# Nanobody edits against a PemK/MazF family toxin

A tryptophan, the largest of the side chains, marks one end of the site studied here. It belongs to a type II toxin-antitoxin system PemK/MazF family toxin from Bacillales, and the binder was a 115-residue nanobody (VHH). All structures and binding effects were predicted by computer, and none was measured.

Target sequence: MTYKQGDIILIPFPFSDLTGNKKRPALILNKPNVNKQSLLICMMISSVHRHTSSDIPILEWNEAGLLKPSVVRVNKIFTIDGSMVLKRLGCLNQNDFKPILSKFFSLFE

Starting nanobody: QVQLVESGGALVQPGGSLRLSCAASGFPSNDYFSRWYRQAPGKEREWVAGMDDDGDDISYEDSVKGRFTISRDDARNTVYLQMNSLKPEDTAVYYCNVYYGRSYWGQGTQVTVSS

A model of the two together, with the target as the first chain:
């Protein structure tokens, strides 16, 4: 399975004692290398609403393959091996993706 | 062809109960997300409840928690919304939505809560 930038994937998340959930959606940020590089750079997606500037709402979350209204937590960045992906749920449209990427770059300015 | 058909909408008094049904046909498997939305007159459509493909994640909008219950019967390919303790502000057209690679929408069923 080849993943691409903007894909939403379902991954195991073993350290979420507060919710009891063992799987969570994540947003793929990097463009995968066709030479079988399997490392994915991801941001966490959450349905818990917080009043922080690093949380960007996904406007078309329902067409992106998410169950419920969700945000991307731009400051919650991690890497995973592509073999850890449970399934591909969908992808963000550009109107949702571009603000997230802009916010991410702003962290380094 | 994929079809979603809602039924069960009615006029009820405040405090009453209704069960909405959504018959889901034409999907290759039952590995789909099930969601309910509603749209009150003059308002945008809003998410009400959702259930993932294996039932591990069941979630509700805050104003309906404890009153509404989403469920499904995989043998009948039917999704349900049990609505208890209905209030006038629950008056809306209720839409079934299924996500299976993309969203599929039903035509809606009218729920009216009025004395």

Numbering is sequential along each chain and follows no antibody scheme. The target site comprised a helical stretch from Trp61 to Ala64, a loop from Gly65 to Pro69, and strand residues including Lys23, Lys87 and Leu89.

In the starting model, the binder's Arg35 (CDR1) and framework residues Tyr37 and Trp47 lay against target Trp61. Binder Phe33 (CDR1) covered the target loop, aspartates in CDR2 paired with target lysines, and CDR3 reached the helical stretch. Each round edited the best design so far, and edits were carried forward only when the predicted effect was positive.

## 1. D53T + D57Y

The predicted effect of D53T + D57Y in CDR2 was negative. Binder Asp53 had formed a salt bridge with target Lys87, and Asp57 had formed one with Lys68 while resting on Leu67. The variant could not be placed with confidence. Removing two negative charges opposite lysines was a plausible cause.

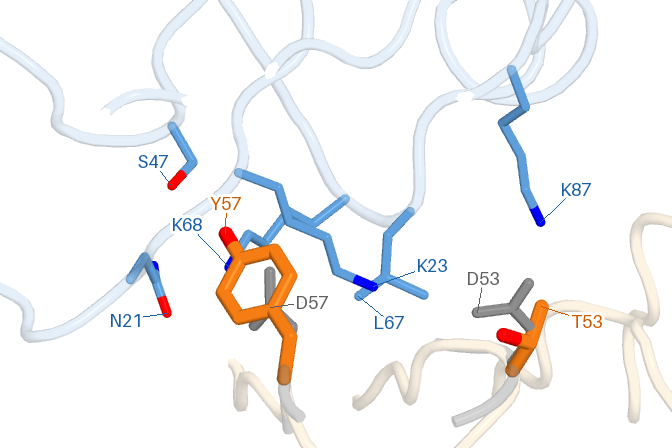
D53T + D57Y laid onto the earlier design's pose near target Leu67, Lys68 and Lys87, with old side chains gray, new ones orange and target residues blue. Dashes in these pictures mark polar contacts in a single prediction; the text follows the consensus of the predictions, so the two can differ.

## 2. G50N + S103G

G50N + S103G had a strongly negative predicted effect. Binder Ser103 in CDR3 had hydrogen-bonded to target Glu63 and the Asn62 backbone, while Gly50 in CDR2 had only grazed Leu67. No reliable pose emerged. Glycine at 103 offers no side-chain hydrogen bond, and asparagine at 50 may have crowded the loop.

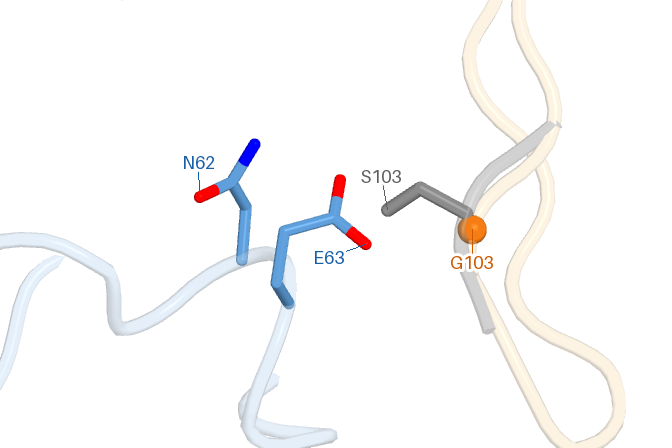
S103G laid onto the earlier design's pose beside target Asn62 and Glu63.

## 3. N30R + F33L + D53S

For N30R + F33L + D53S, the predicted effect was positive, and this variant became the best design so far. In CDR1, binder Leu33 kept the nonpolar contact with target Leu67 but not phenylalanine's contact with Leu66. Position 30 had no lasting contact before or after.

Binder Ser53 only brushed target Lys87, whose salt bridge passed to binder Asp31. The binder also lost the Asp57 bridge to target Lys68 and the Tyr99 hydrogen bond to the Leu89 backbone. These contacts did not explain the gain, and no single edit could be credited.

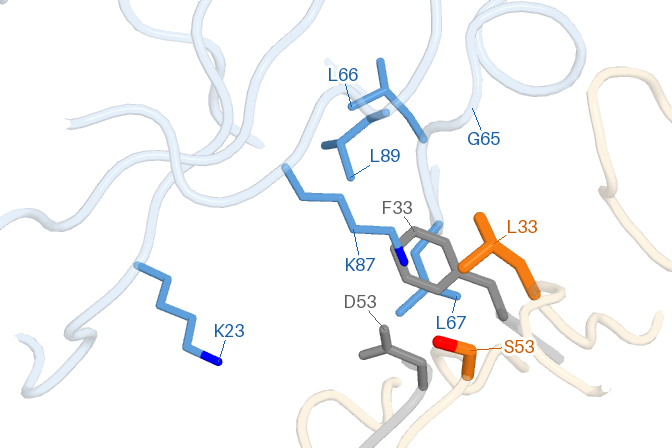
F33L + D53S near target Leu66, Leu67 and Lys87.

## 4. R35V + G50F + M51Y

R35V + G50F + M51Y gave a large negative predicted effect. Binder Arg35 had lain against target Trp61, Asn62 and Leu67 and hydrogen-bonded to the backbone of Asn62 and Leu66. Valine has neither that reach nor those donors. The two CDR2 edits put aromatic rings at positions that had scarcely met Leu67, possibly crowding it. The variant's placement was uncertain.

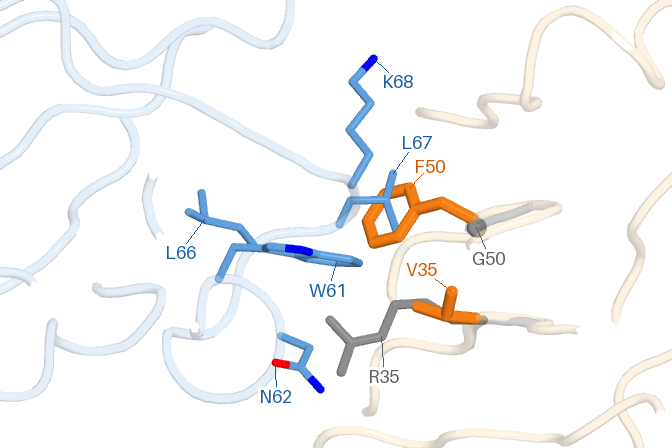
R35V + G50F laid onto the earlier design's pose near target Trp61, Asn62, Leu66 and Leu67.

## 5. L33H + R35T

With L33H + R35T in CDR1, the predicted effect was strongly negative. No dependable complex was modelled. Threonine was probably too short to reach the target backbone as binder Arg35 had, and histidine put a polar ring where Leu33 had met target Leu67.

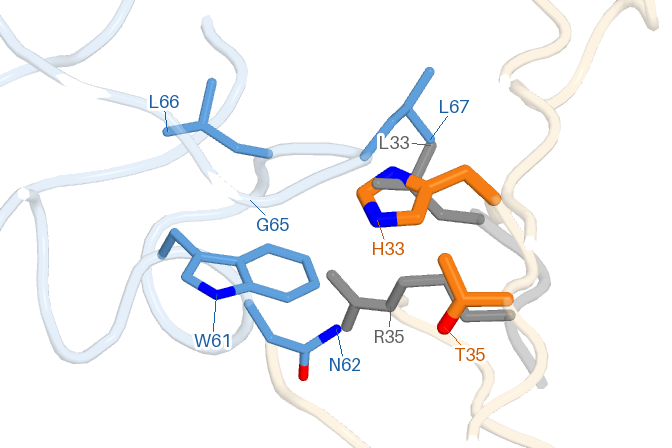
L33H + R35T near target Trp61, Asn62, Leu66 and Leu67.

## 6. D57L + S103G

The predicted effect of D57L + S103G was negative by a wide margin. Binder Asp57 had rested on target Leu67, which leucine might suit, but the edit removed a charge near Lys68. Glycine again removed the hydroxyl facing target Glu63. The pose was unresolved, as in round 2, which made S103G a shared suspect.

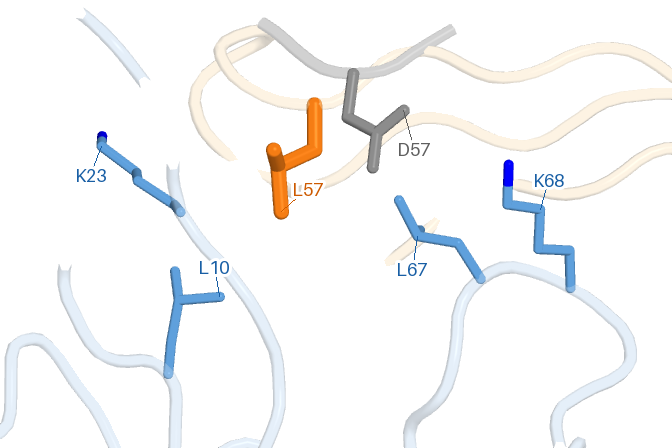
D57L near target Leu67 and Lys68.

## 7. S34T + S103I

S34T + S103I was negative in its predicted effect. Binder Ile103 lay against target Asn62 and Glu63 but made none of serine's hydrogen bonds, probably a poor exchange beside a carboxylate. Position 34 in CDR1 stayed marginal to target Leu67. Binder Tyr37 gained a hydrogen bond to target Asn62, while Arg35 lost contact with Leu67 and Tyr99 with Glu63.

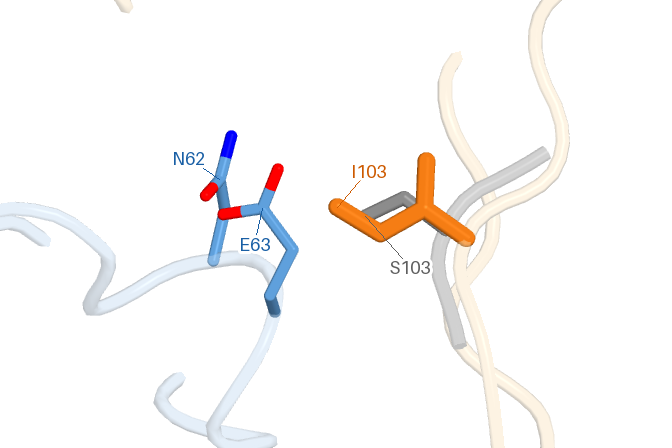
S103I beside target Asn62 and Glu63.

## 8. D52Y + S53A

The predicted effect of D52Y + S53A in CDR2 was essentially neutral, and the edits were not kept. Binder Asp52 had hardly reached target Leu67, whereas Tyr52 lay on Leu67 and Leu89 and hydrogen-bonded to the backbone of Gly65 and Leu67. Ala53 lost serine's faint touch on target Lys87. Binder Ser59 gained contact with Leu67 as Arg35 and Asp57 lost it, so gains and losses may have cancelled.

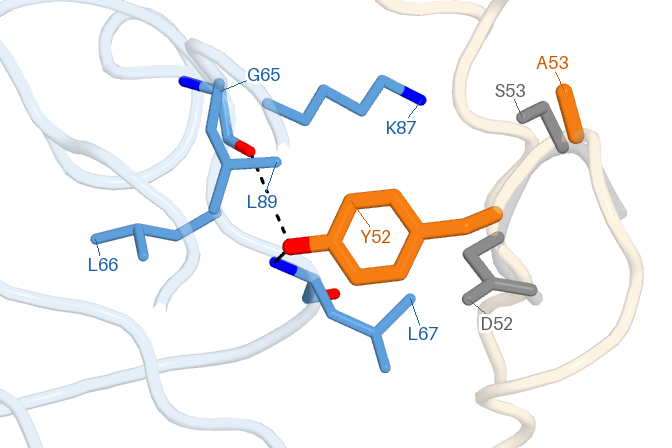
D52Y + S53A near target Gly65, Leu67, Lys87 and Leu89.

## 9. L33N + Y100L

L33N + Y100L produced a negative predicted effect. Binder Asn33 still met target Leu67 and added a hydrogen bond to the Gly65 backbone. The binder's Asp57 regained its bridge to Lys68, while Arg35 lost contact with Leu67. Position 100 in CDR3 had no steady contact in either form. Placing a polar amide against a leucine may have cost more than the new bonds returned.

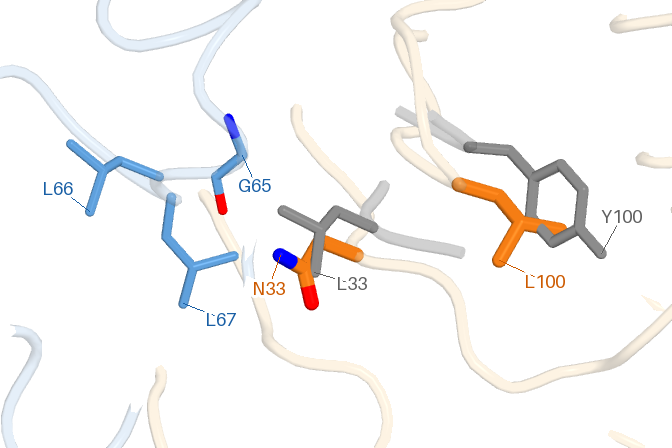
L33N + Y100L with target Gly65, Leu66 and Leu67.

## 10. L33I + D57E + S103N

For L33I + D57E + S103N, the predicted effect was negative. Binder Ile33 stayed on target Leu67, but Glu57 touched it less than aspartate had. Asn103 retained hydrogen bonds to target Glu63 and the Asn62 backbone, though serine's backbone bond to Glu63 was gone. Binder Arg35 traded packing on Leu67 for a bond to its backbone, and Tyr37 gained one to Asn62. Looser packing around Leu67 may have contributed.

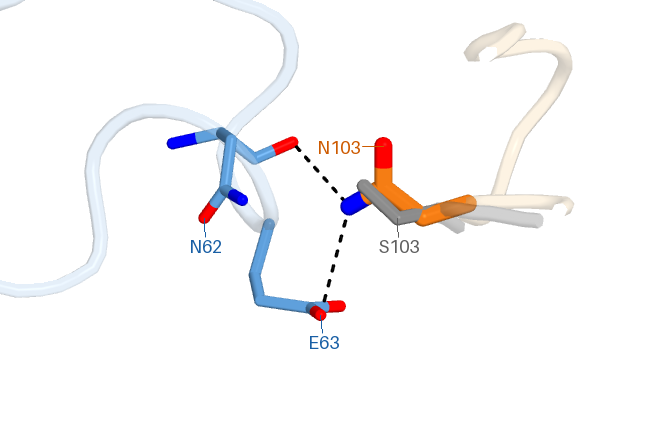
S103N beside target Asn62 and Glu63.

## 11. S34P + D52G + S59F

A large negative effect was predicted for S34P + D52G + S59F. Binder Ser59 in CDR2 had touched and hydrogen-bonded to target Lys68, while positions 34 and 52 had only skimmed Leu67. The variant had no well-defined pose. Phenylalanine may have been too bulky beside Lys68, and proline or glycine could have disturbed the binder's backbone.

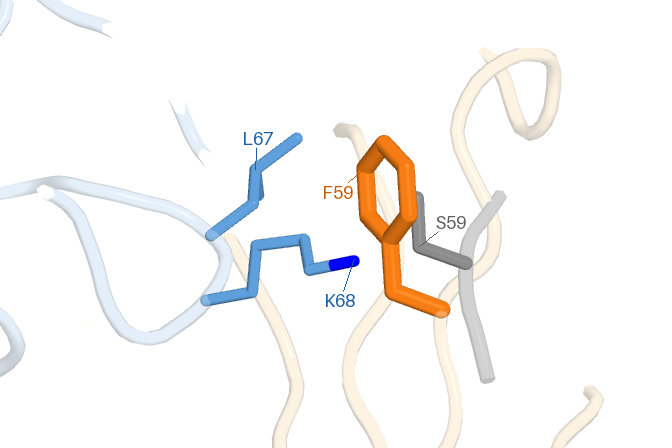
S59F near target Leu67 and Lys68.

## 12. R102P + S103Y

The CDR3 pair R102P + S103Y had a sharply negative predicted effect. Binder Arg102 had been in slight contact with target Glu63, next to the hydrogen bonds of Ser103. No trustworthy pose was found. Proline removed a positive charge and restricted the backbone, and tyrosine's hydroxyl probably reached too far to replace serine's.

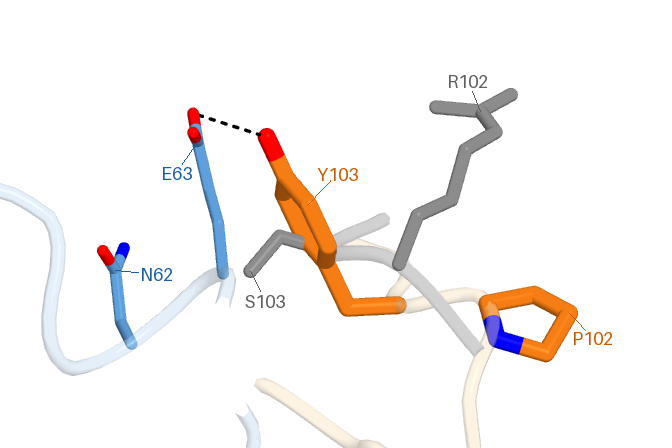
R102P + S103Y beside target Asn62 and Glu63.

## 13. L33I + D52L + Y99G

With L33I + D52L + Y99G, the predicted effect was heavily negative. Binder Tyr99 in CDR3 had lain across target Glu63 and Gly65, and glycine removed that whole surface. The other edits changed one firm and one faint contact with Leu67. The variant could not be positioned reliably. L33I had been compatible with a pose in round 10, so the loss of the ring was a likelier cause.

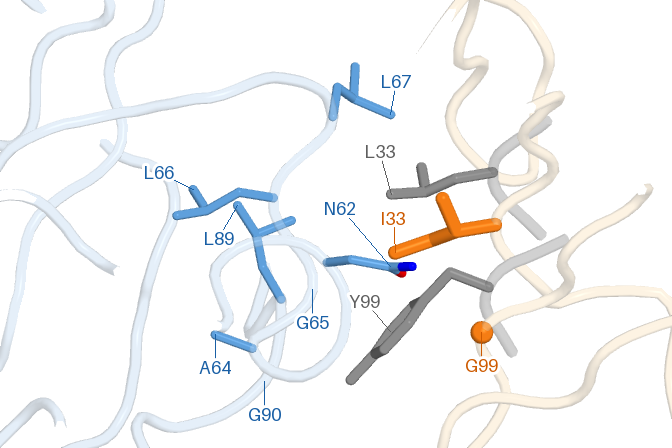
L33I + Y99G near target Gly65, Leu67 and Leu89.

## 14. D56Y + S103D

The predicted effect of D56Y + S103D was negative. Binder Asp56 in CDR2 had formed a salt bridge with target Lys23, whereas Tyr56 lay against Asn21 and Lys23 and hydrogen-bonded to the Lys22 backbone. Binder Asp103 touched and bonded to target Asn62 but brought a like charge close to Glu63. Binder Arg35 also lost contact with Leu67. The lost ion pair and the added repulsion were both plausible costs.

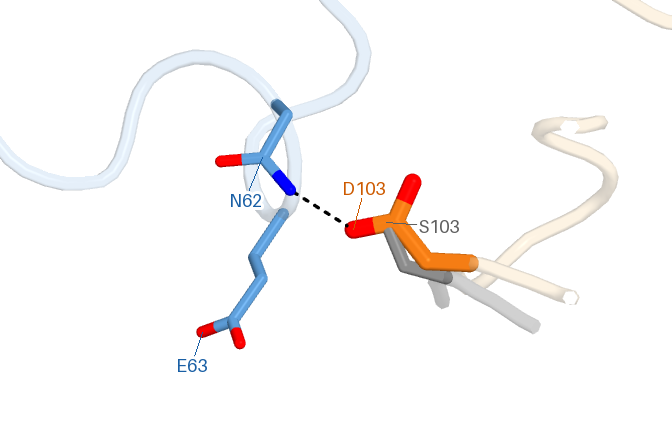
S103D beside target Asn62 and Glu63.

## 15. D57W + Y99S

D57W + Y99S gave a strongly negative predicted effect. Tryptophan replaced the small binder acid on target Leu67, and serine replaced the ring over Glu63 and Gly65. The binding geometry was left uncertain. Together with round 13, this suggested that position 99 needed a large side chain, although neither round tested it alone.

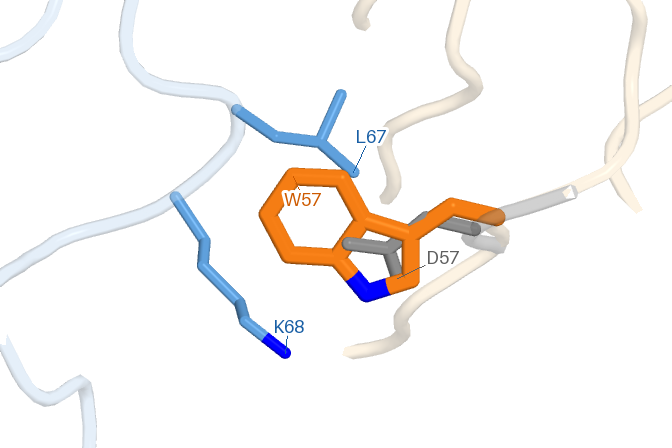
D57W laid onto the earlier design's pose near target Leu67 and Lys68.

## 16. L33M + R35F + S103N

The predicted effect of L33M + R35F + S103N was large and negative. No convincing pose resulted. Methionine kept binder position 33 nonpolar opposite target Leu67, and Asn103 had held the main polar contacts in round 10. Suspicion therefore fell on binder Phe35, which might pack on target Trp61 but cannot supply arginine's hydrogen bonds to the target backbone.

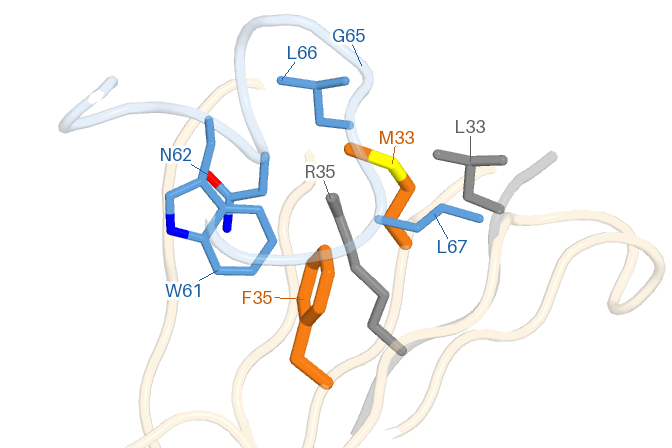
L33M + R35F near target Trp61, Asn62, Leu66 and Leu67.

## 17. S29N + S59G

S29N + S59G had a positive predicted effect and was carried forward. Binder position 29 in CDR1 made no persistent contact in either form. Gly59 gave up serine's hydrogen bond to target Lys68 and only skimmed Leu67 and Lys68, while binder Asp57 recovered its salt bridge with that lysine. Removing the side chain may have made room for the ion pair, though the two edits were not separated.

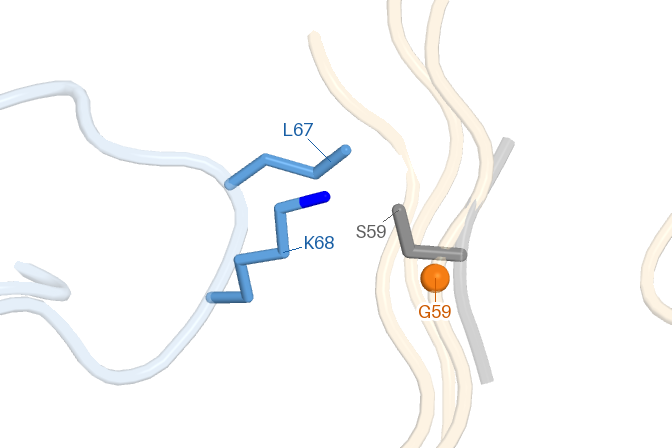
S59G near target Leu67 and Lys68.

## 18. M51V + S103N

For M51V + S103N, the predicted effect was positive, giving a new best design so far. Binder Val51, like methionine, only grazed target Leu67. Asn103 hydrogen-bonded to target Glu63 and the Asn62 backbone, as suits a neutral amide, but lacked serine's backbone bond to Glu63.

Binder Asp54 gained a salt bridge with target Lys23, and Arg35 exchanged packing on Leu67 for a bond to its backbone. Binder Trp47 lost its own bond to that backbone, and Tyr37 left Trp61. S103N had also appeared in two negative rounds, so its value may have depended on the accompanying edits.

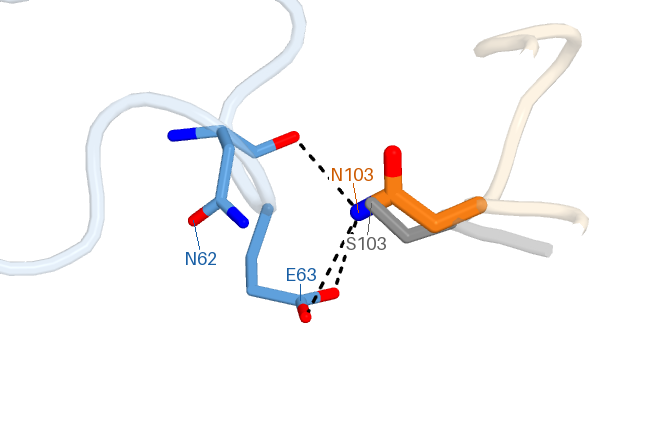
S103N with target Asn62 and Glu63.

## 19. D31N + L33T

D31N + L33T in CDR1 had a strongly negative predicted effect. Binder Asp31 had formed a salt bridge with target Lys87, whereas the neutral Asn31 made no steady contact. Thr33 still met target Leu67, but with a smaller and more polar side chain. Either change, or both, could have caused the decline.

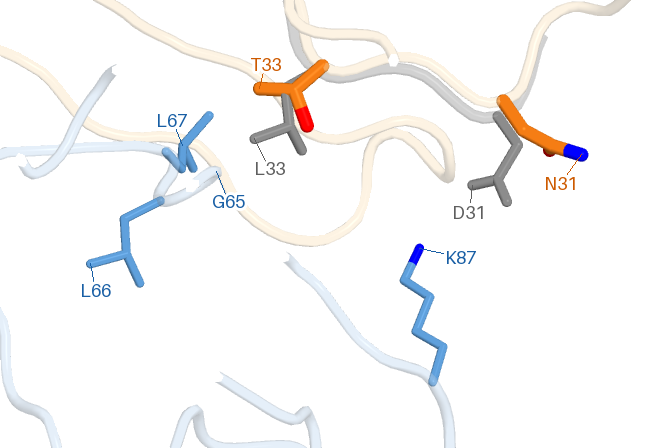
D31N + L33T near target Leu67 and Lys87.

## The best design and what the target favors

The best design overall came from round 18 and carried S29N + N30R + F33L + M51V + D53S + S59G + S103N. The combined predicted effect relative to the start was strongly positive, and the modelled interface was moderately confident.

Final nanobody: QVQLVESGGALVQPGGSLRLSCAASGFPNRDYLSRWYRQAPGKEREWVAGVDSDGDDIGYEDSVKGRFTISRDDARNTVYLQMNSLKPEDTAVYYCNVYYGRNYWGQGTQVTVSS

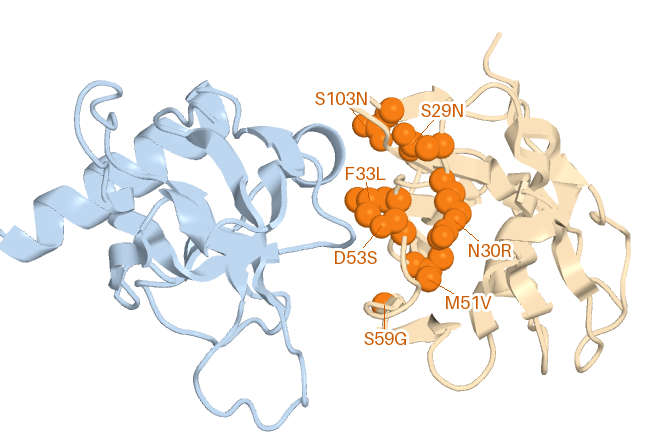
The whole final complex, with the target pale blue, the binder pale orange and side chains that differ from the start as orange spheres.

Every round changed several residues, so the preferences at single positions were inferred. At the center, the predictions favored binder Arg35, which was long enough to lie against target Trp61 and hydrogen-bond to the backbone of Asn62, Leu66 and Leu67. Framework Trp47, never edited, covered target Trp61, Lys68 and Pro69. Leucine was the favored cover for target Leu67 at binder position 33, and a large ring at 99 lay over target Gly65 and bonded to the Leu89 backbone.

Around this center, the predictions favored acids facing the target's lysines: binder Asp31 with Lys87, Asp54 with Lys23 and Asp57 with Lys68, with little bulk at nearby position 59. Binder position 103 suited a small, neutral hydrogen-bonding side chain, asparagine or serine, facing target Asn62 and Glu63.

The predictions disfavored variants that replaced binder Arg35 or Asp57, shrank Tyr99, neutralized Asp31, made position 33 polar, or put glycine, a bulky residue or an acid at 103. Additional contacts alone did not reliably improve predicted binding.